The surface this minibinder covered was a patch of largely hydrophobic β-strands, rimmed by loops carrying both positive and negative charges. It belonged to a Lreu_0056 family protein from Limosilactobacillus.

Target sequence: MQETSQKSRLRLTDQQLSILVGLAMDPKWLTEQLNSNQLVYGVIKPSDTVPKGIGENESFLIAAGERQRIIYFSVNEDQTVEIKDSQNNQIRRKKEVTVKQLVRRFYQTSKQQQQVNELVSELRTE

Starting binder, 63 residues: SERERRARYIERQIRLTRRDKRRLMALLARGGGDLTMNAIASDILHDTVMLRVRGRELREARA

Here is the predicted structure of the unmutated complex.
């Protein structure tokens, strides 16, 4: 018996991945911001002003009403995900995980996939 | 069309705000510390992103 739909593990959308990153870093904050329609996913553009240590092509989760919290992340070619949790305008926490680990923890079962996809439906994008 | 004019107006406001904030960042970088610069950069990013998101949402909401 397969623990997930094996085909659904093959590809994640960018938005699904951002939800998994948020769940890994702060699930209470993530769900609170999504439930109030305050959470935005995007990617740093070359013209954006960014803090020191944040590069081009980083992705982010930003809360519309909370200027002091930003979660940045990037995915390397080897499918490692580097996550930088900025609070009070400082990187407070860094984590390195793999896409596979995120899927195994949060996106393995049909129920988990349904829950993540419901969260994605509440995510605002640019 | 009305939607196109509204979208151009929002994009223009984003561009003007971004330029003004960039000038402030440059001035503070000459005299400010790293923590101050990071706070200003984070605020500018937040505002810039929220303006882009709102602009897109308004364009998509037109009936």
């Amino acid at each position: 018996m397969q623990e997930t739909s094996q085909k659904s593990r093959l590809r994640l959308t960018d938005q699904q991945l951002s939800i998994l990153v948020g769940l890994a870093m702060d699930p209470k904050w993530l769900t609170e911001q999504l439930n109030s329609n305050q959470l935005v996913y995007g990617v740093i553009k070359p013209s954006d002003t960014v803090p020191k240590g944040i590069g081009e092509n980083e992705s982010f989760l930003i809360a519309a009403g909370e200027r002091q919290r930003i979660i940045y992340f990037s995915v390397n070619e080897d499918q490692t995900v580097e996550i930088k949790d900025s609070q009070n305008n400082q990187i407070r926490r860094k984590k390195e995980v793999t896409v596979k680990q995120l899927v195994r923890r949060f996106y393995q079962t049909s129920k988990q996939q349904q829950q993540v996809n419901e969260l994605v439906s509440e995510l605002r994008t640019e | 069309s009305e939607r196109e004019r509204r979208a151009r107006y929002i994009e223009r406001q984003i561009r003007l705000t971004r330029r003004d904030k960039r000038r402030l960042m440059a001035l503070l970088a000459r005299g400010g510390g790293d923590l101050t610069m990071n706070a200003i950069a984070s605020d500018i990013l937040h505002d810039t992103v929220m303006l882009r998101v709102r602009g897109r949402e308004l364009r998509e909401a037109r009936a």

Nothing here was measured: the structures were predicted, and each effect on binding was computed from them.

The binder's second helix supplied most of the interface, laying Leu45, His46, Val49, Met50 and Val53 across the strands. Each mutant was built on the best design so far and compared with it. Mutated residues always belong to the binder, and the partners they touch to the target.

The first mutant was N38E/V53R/E57W. Asn38 had touched Pro51 and hydrogen-bonded to the Lys52 backbone, Val53 had rested against Val40, Arg124 and Glu126, and Glu57 had formed a salt bridge with Arg124. Predicted binding became far weaker, with no reliable placement of the binder. Putting arginine near Arg124 while removing an acid may have contributed.

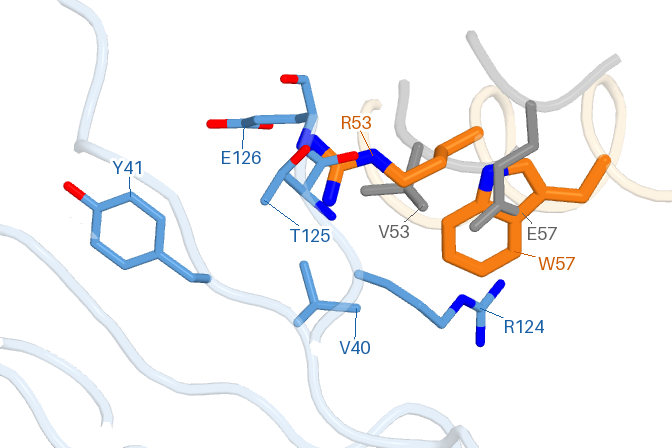
V53R and E57W overlaid on the earlier pose near target Val40 and Arg124, with old side chains gray, new ones orange and target residues blue. These views use one predicted model apiece and draw its polar contacts as dashes; some don't hold up in repeat predictions, and the text doesn't count them.

H46F replaced a histidine that lay against Ile62, Ala64 and Arg67 and hydrogen-bonded to the backbone of Ala63 and Ala64. The modelled interaction got much weaker, and the pose became uncertain. Phenylalanine's ring cannot make those hydrogen bonds, a likely reason.

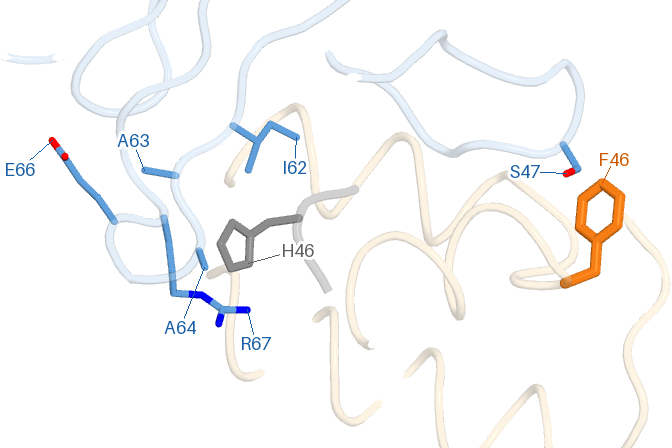
H46F overlaid on the earlier pose beside target Ile62, Ala63, Ala64 and Arg67.

L45Y/V49L/E57A changed Leu45, which touched target Ile44, Asp48 and Tyr72, along with Val49, seated on Phe60 and Ile62, and Arg124's partner Glu57. This mutant was predicted to bind far more weakly and had no dependable pose. Crowding over the strands or the missing acid could have been responsible.

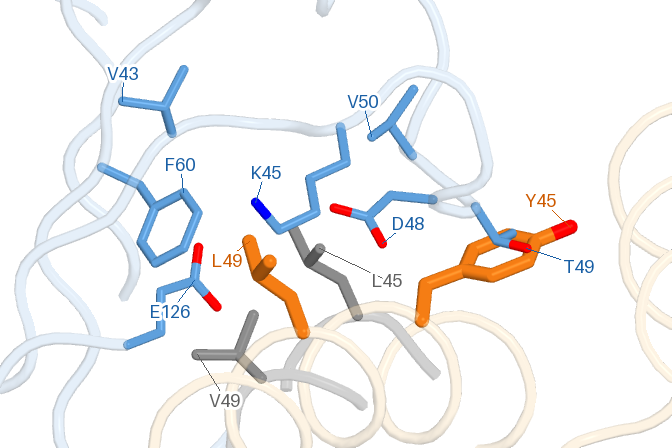
L45Y and V49L overlaid on the earlier pose near target Asp48, Val50 and Phe60.

M25D/N38Y/A41E altered residues facing one target loop: Met25 at Thr49, Asn38 at Pro51 and Lys52, and Ala41 at Val50 and Pro51. Computed binding fell sharply, leaving the arrangement unresolved. The new acids may have been poorly suited to these largely nonpolar contacts.

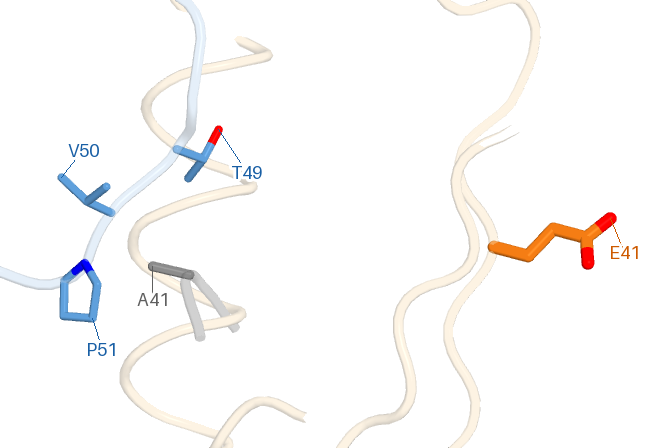
A41E overlaid on the earlier pose beside target Thr49, Val50 and Pro51.

D43N/L45A/R52N shortened Leu45 over the strands and neutralized Asp43, paired with Arg67, and Arg52, paired with Asp48 and Glu126. The modelled interaction weakened, and no trustworthy pose emerged. Hydrophobic bulk and salt bridges went together, so their costs could not be separated.

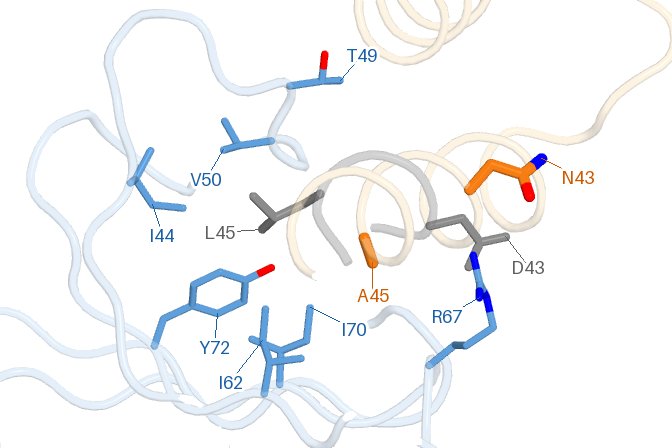
L45A and D43N overlaid on the earlier pose near target Ile44, Tyr72 and Arg67.

D47E added one methylene to an acid paired with Arg67. The mutant was predicted to bind much more tightly and became the best design so far. Glu47 kept the bridge and binder Ser42 gained a hydrogen bond to Asn89, although binder Asp43 lost its own bridge to Arg67. The helix may have settled differently, but the contacts did not explain so large a gain.

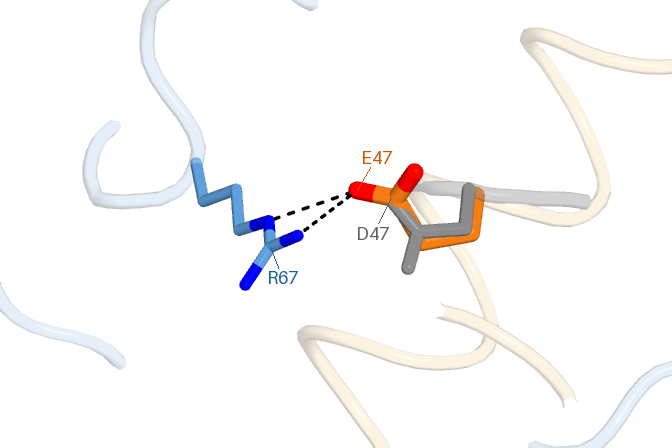
D47E beside target Arg67.

In L28M/E47L/E57Q, the old leucine had grazed Thr49, while the glutamates had paired with Arg67 and Arg124. Predicted binding was essentially unchanged, and the mutations were not kept. Both bridges disappeared, but Met28 settled against Thr49, and binder Leu35 and Val49 reached Gln90 and Val40, respectively. Extra packing perhaps offset the lost charges.

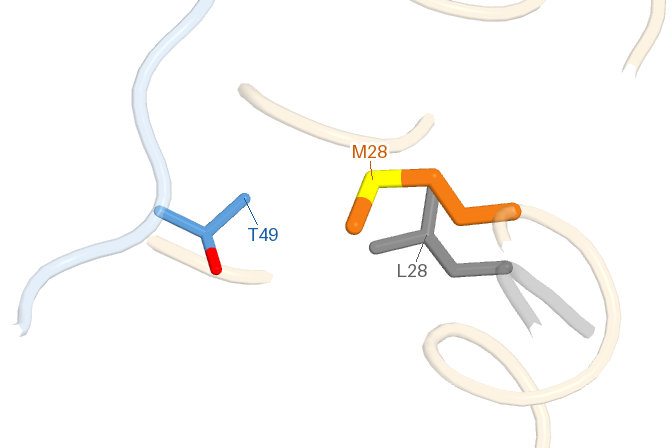
L28M beside target Thr49.

A39G/E47D/R56K trimmed Ala39, which touched Asn89, restored aspartate opposite Arg67, and replaced Arg56, a hydrogen-bond donor to the Thr125 backbone. The modelled interaction got stronger, making this the best design so far. Gly39 only brushed Asn89, Asp47 held the bridge, and Lys56 bonded to both the backbone and side chain of Thr125. Lysine's fit may have helped, though it was not tested alone. Glutamate at 47 was evidently dispensable here.

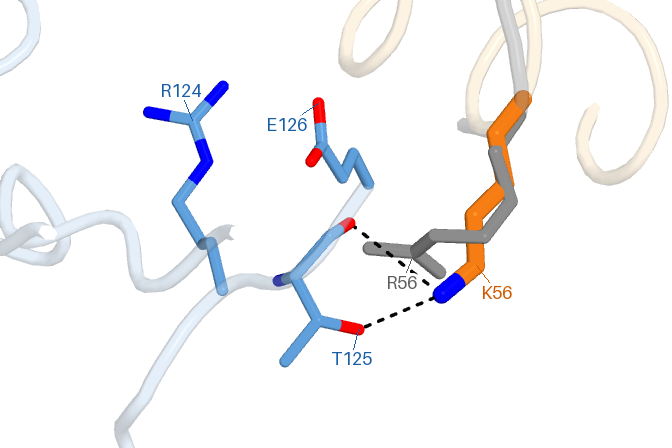
R56K beside target Arg124, Thr125 and Glu126.

K56D reversed the charge of that lysine at Thr125. Expected binding dropped steeply, and the binder could not be placed confidently. Aspartate probably suffered because it is short, cannot donate those hydrogen bonds and would repel nearby Glu126.

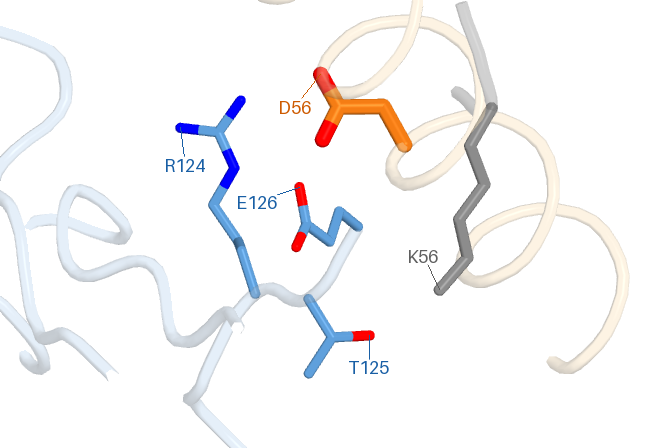
K56D overlaid on the earlier pose beside target Thr125 and Glu126.

D20Y/L24Y/V49T changed Asp20, bridged to Arg67, Leu24, which skimmed the same arginine, and Val49 on Phe60 and Ile62. The result was a far weaker modelled interaction. The binder shifted, and none of the new residues held a steady contact. Threonine resembles valine in shape, but its hydroxyl may have suited the hydrophobic patch badly; the lost bridge could also have mattered.

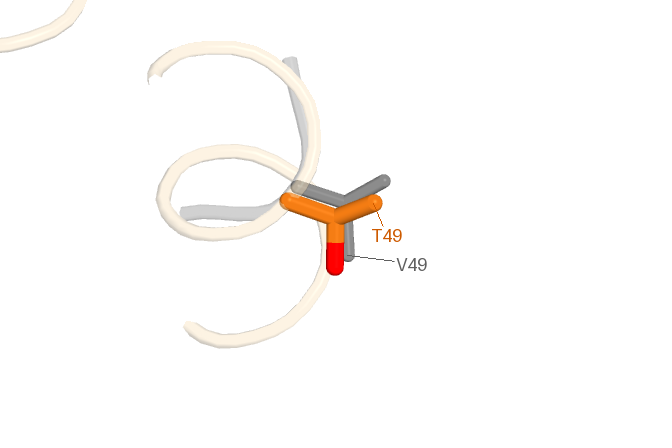
V49T, with the earlier binder overlaid on the new pose.

N38E/D43R/H46Q replaced Asn38 at Pro51 and Lys52, Asp43 against Arg67, and His46, bonded to the Ala63 backbone. It was predicted to bind more weakly. Glu38 retained only Pro51, Gln46 retained only Ile62, and Arg43 lay against Asn89. Losing the backbone hydrogen bonds to Lys52 and Ala63 was a plausible cause.

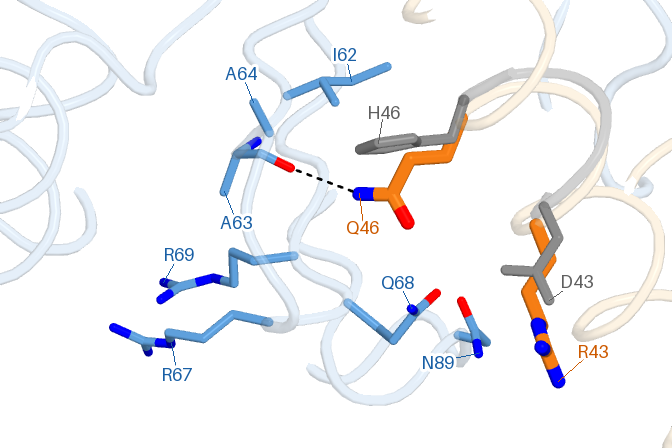
H46Q and D43R near target Ile62, Ala63, Arg67 and Asn89.

G39Y/V49I/V53I enlarged Gly39 near Asn89, Val49 on Phe60 and Ile62, and Val53 on Val40 and Glu126. Binding was computed to be much weaker, with no convincing pose. This face of the helix may have lacked room for at least one of the larger residues.

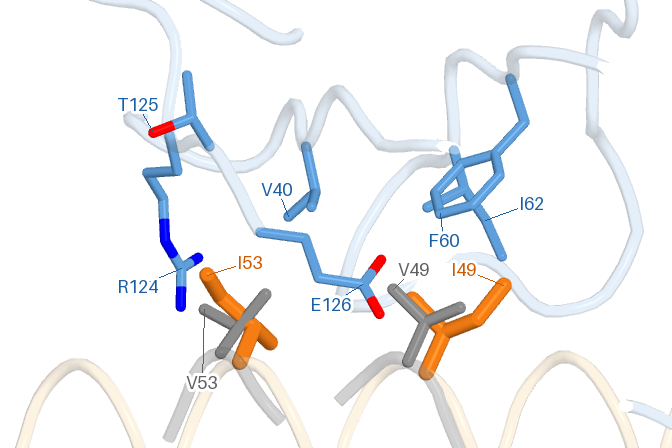
V49I and V53I near target Val40, Phe60 and Ile62.

S42R/L45A/E57F changed Ser42, which lightly touched Pro51, Ile70, Tyr72 and Asn89, together with Leu45 over the strands and Glu57 opposite Arg124. The modelled interaction weakened greatly, and the binder's position became unclear. Alanine probably left a gap, while arginine may not have fitted serine's space.

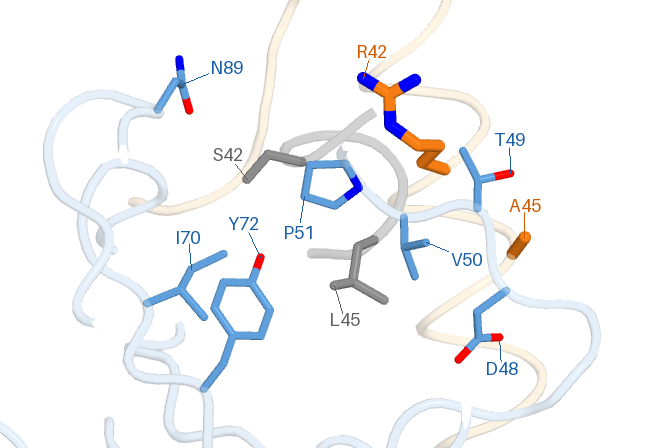
L45A and S42R overlaid on the earlier pose near target Val50, Ile70, Tyr72 and Asn89.

M25F/A41Q/H46Q replaced Met25 and Ala41, both by now only brushing the loop around Thr49, and His46 at Ile62, Ala63, Ala64 and Arg67. Predicted affinity fell a long way, without a reliable pose. That fitted a need for histidine, although the two bulkier residues might have contributed.

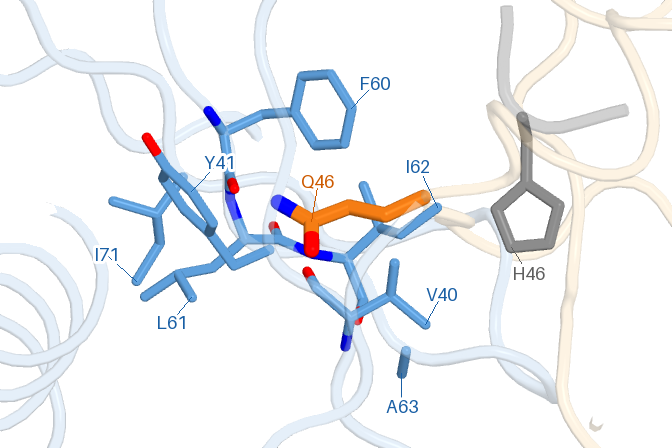
H46Q overlaid on the earlier pose near target Phe60, Ile62 and Ala63.

G39A/H46Y/K56R restored the starting residues opposite Asn89 and Thr125 and exchanged the histidine bonded to Ala63. This mutant was predicted to bind far more weakly. Ala39 touched Asn89, and Arg56 bonded to Thr125 and the Glu126 backbone. Tyr46 kept histidine's packing partners but bonded to the Ala64 backbone instead, suggesting that a ring was insufficient without the Ala63 bond.

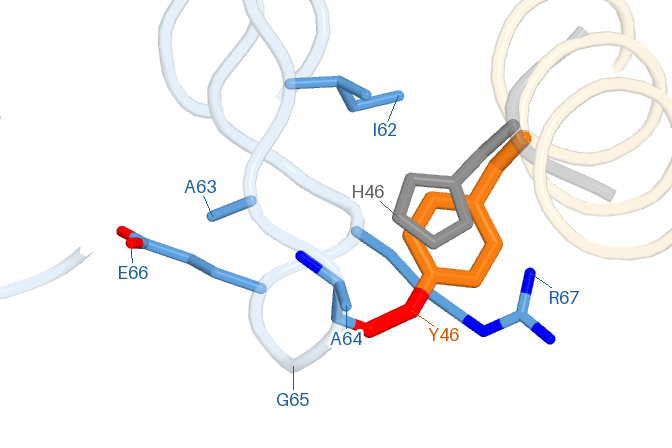
H46Y beside target Ile62, Ala63, Ala64 and Arg67.

I10L/G33P/L45F changed Ile10 in the first helix and Gly33 in the loop, neither in steady contact with the target, and Leu45, against target Ile44, Asp48 and Tyr72. The modelled interaction strengthened, and this became the best design so far. Phe45 kept Ile44 and Asp48 and traded Tyr72 for Val50 and Phe60, plausibly filling the hydrophobic patch better. Leu10 and Pro33 stayed off the interface, though proline might have helped by stiffening the loop.

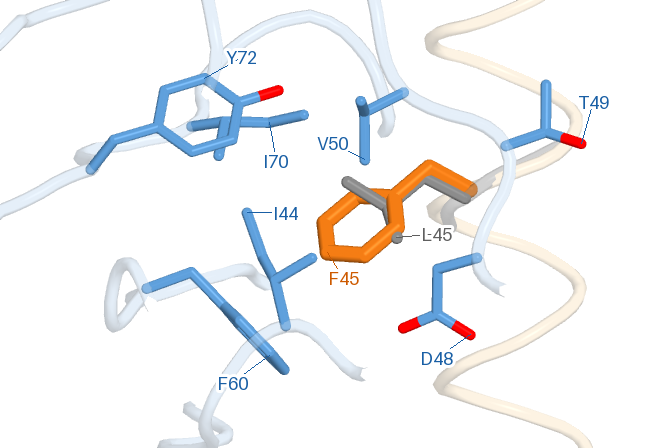
L45F among target Ile44, Asp48, Val50, Phe60 and Tyr72.

D20N/D47N/R54V neutralized two aspartates bridged to Arg67 and removed Arg54, which sat near the similarly charged Arg124. Weaker binding was predicted. Asn20 scarcely reached Arg67, and Asn47 and Val54 made no lasting contact. The lost bridges apparently outweighed any relief from repulsion.

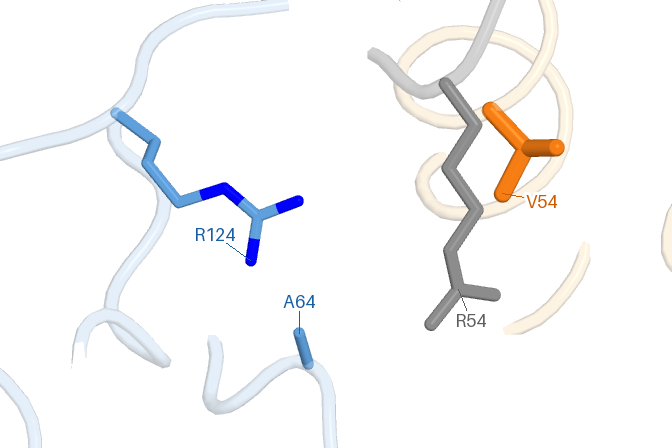
R54V near target Ala64 and Arg124.

The best design overall was the one produced by I10L/G33P/L45F. It differed from the start by I10L/G33P/A39G/L45F/R56K and was predicted to bind far more tightly, with a confidently modelled interface.

Final sequence: SERERRARYLERQIRLTRRDKRRLMALLARGGPDLTMNGIASDIFHDTVMLRVRGKELREARA

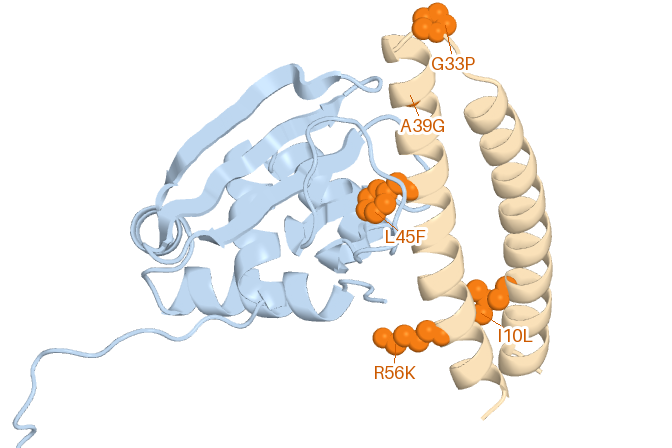
The final complex, with the target pale blue, the binder pale orange and side chains that differ from the start as orange spheres.

For this target, the predictions favored a helix with closely fitted hydrophobic residues: phenylalanine at 45 against target Ile44, Val50 and Phe60, valine at 49 on Phe60 and Ile62, and Met50 and Val53 over Val40. They also favored histidine at 46, which combined packing with a bond to the Ala63 backbone and was never replaced without a predicted loss.

Around the rim, the preferred binder offered Asn38 to the Lys52 backbone, acids at 20, 43 and 47 to Arg67, Arg52 to Asp48 and Glu126, Lys56 to Thr125, and Glu57 to Arg124, though not every bridge appeared essential. The clearest things to avoid were phenylalanine at 46 and aspartate at 56, each tested alone. Combined mutations argued more tentatively against alanine at 45, a larger or polar residue at 49, extra bulk at 39, 41, 42 or 53, and removing several acids around target Arg67 at once.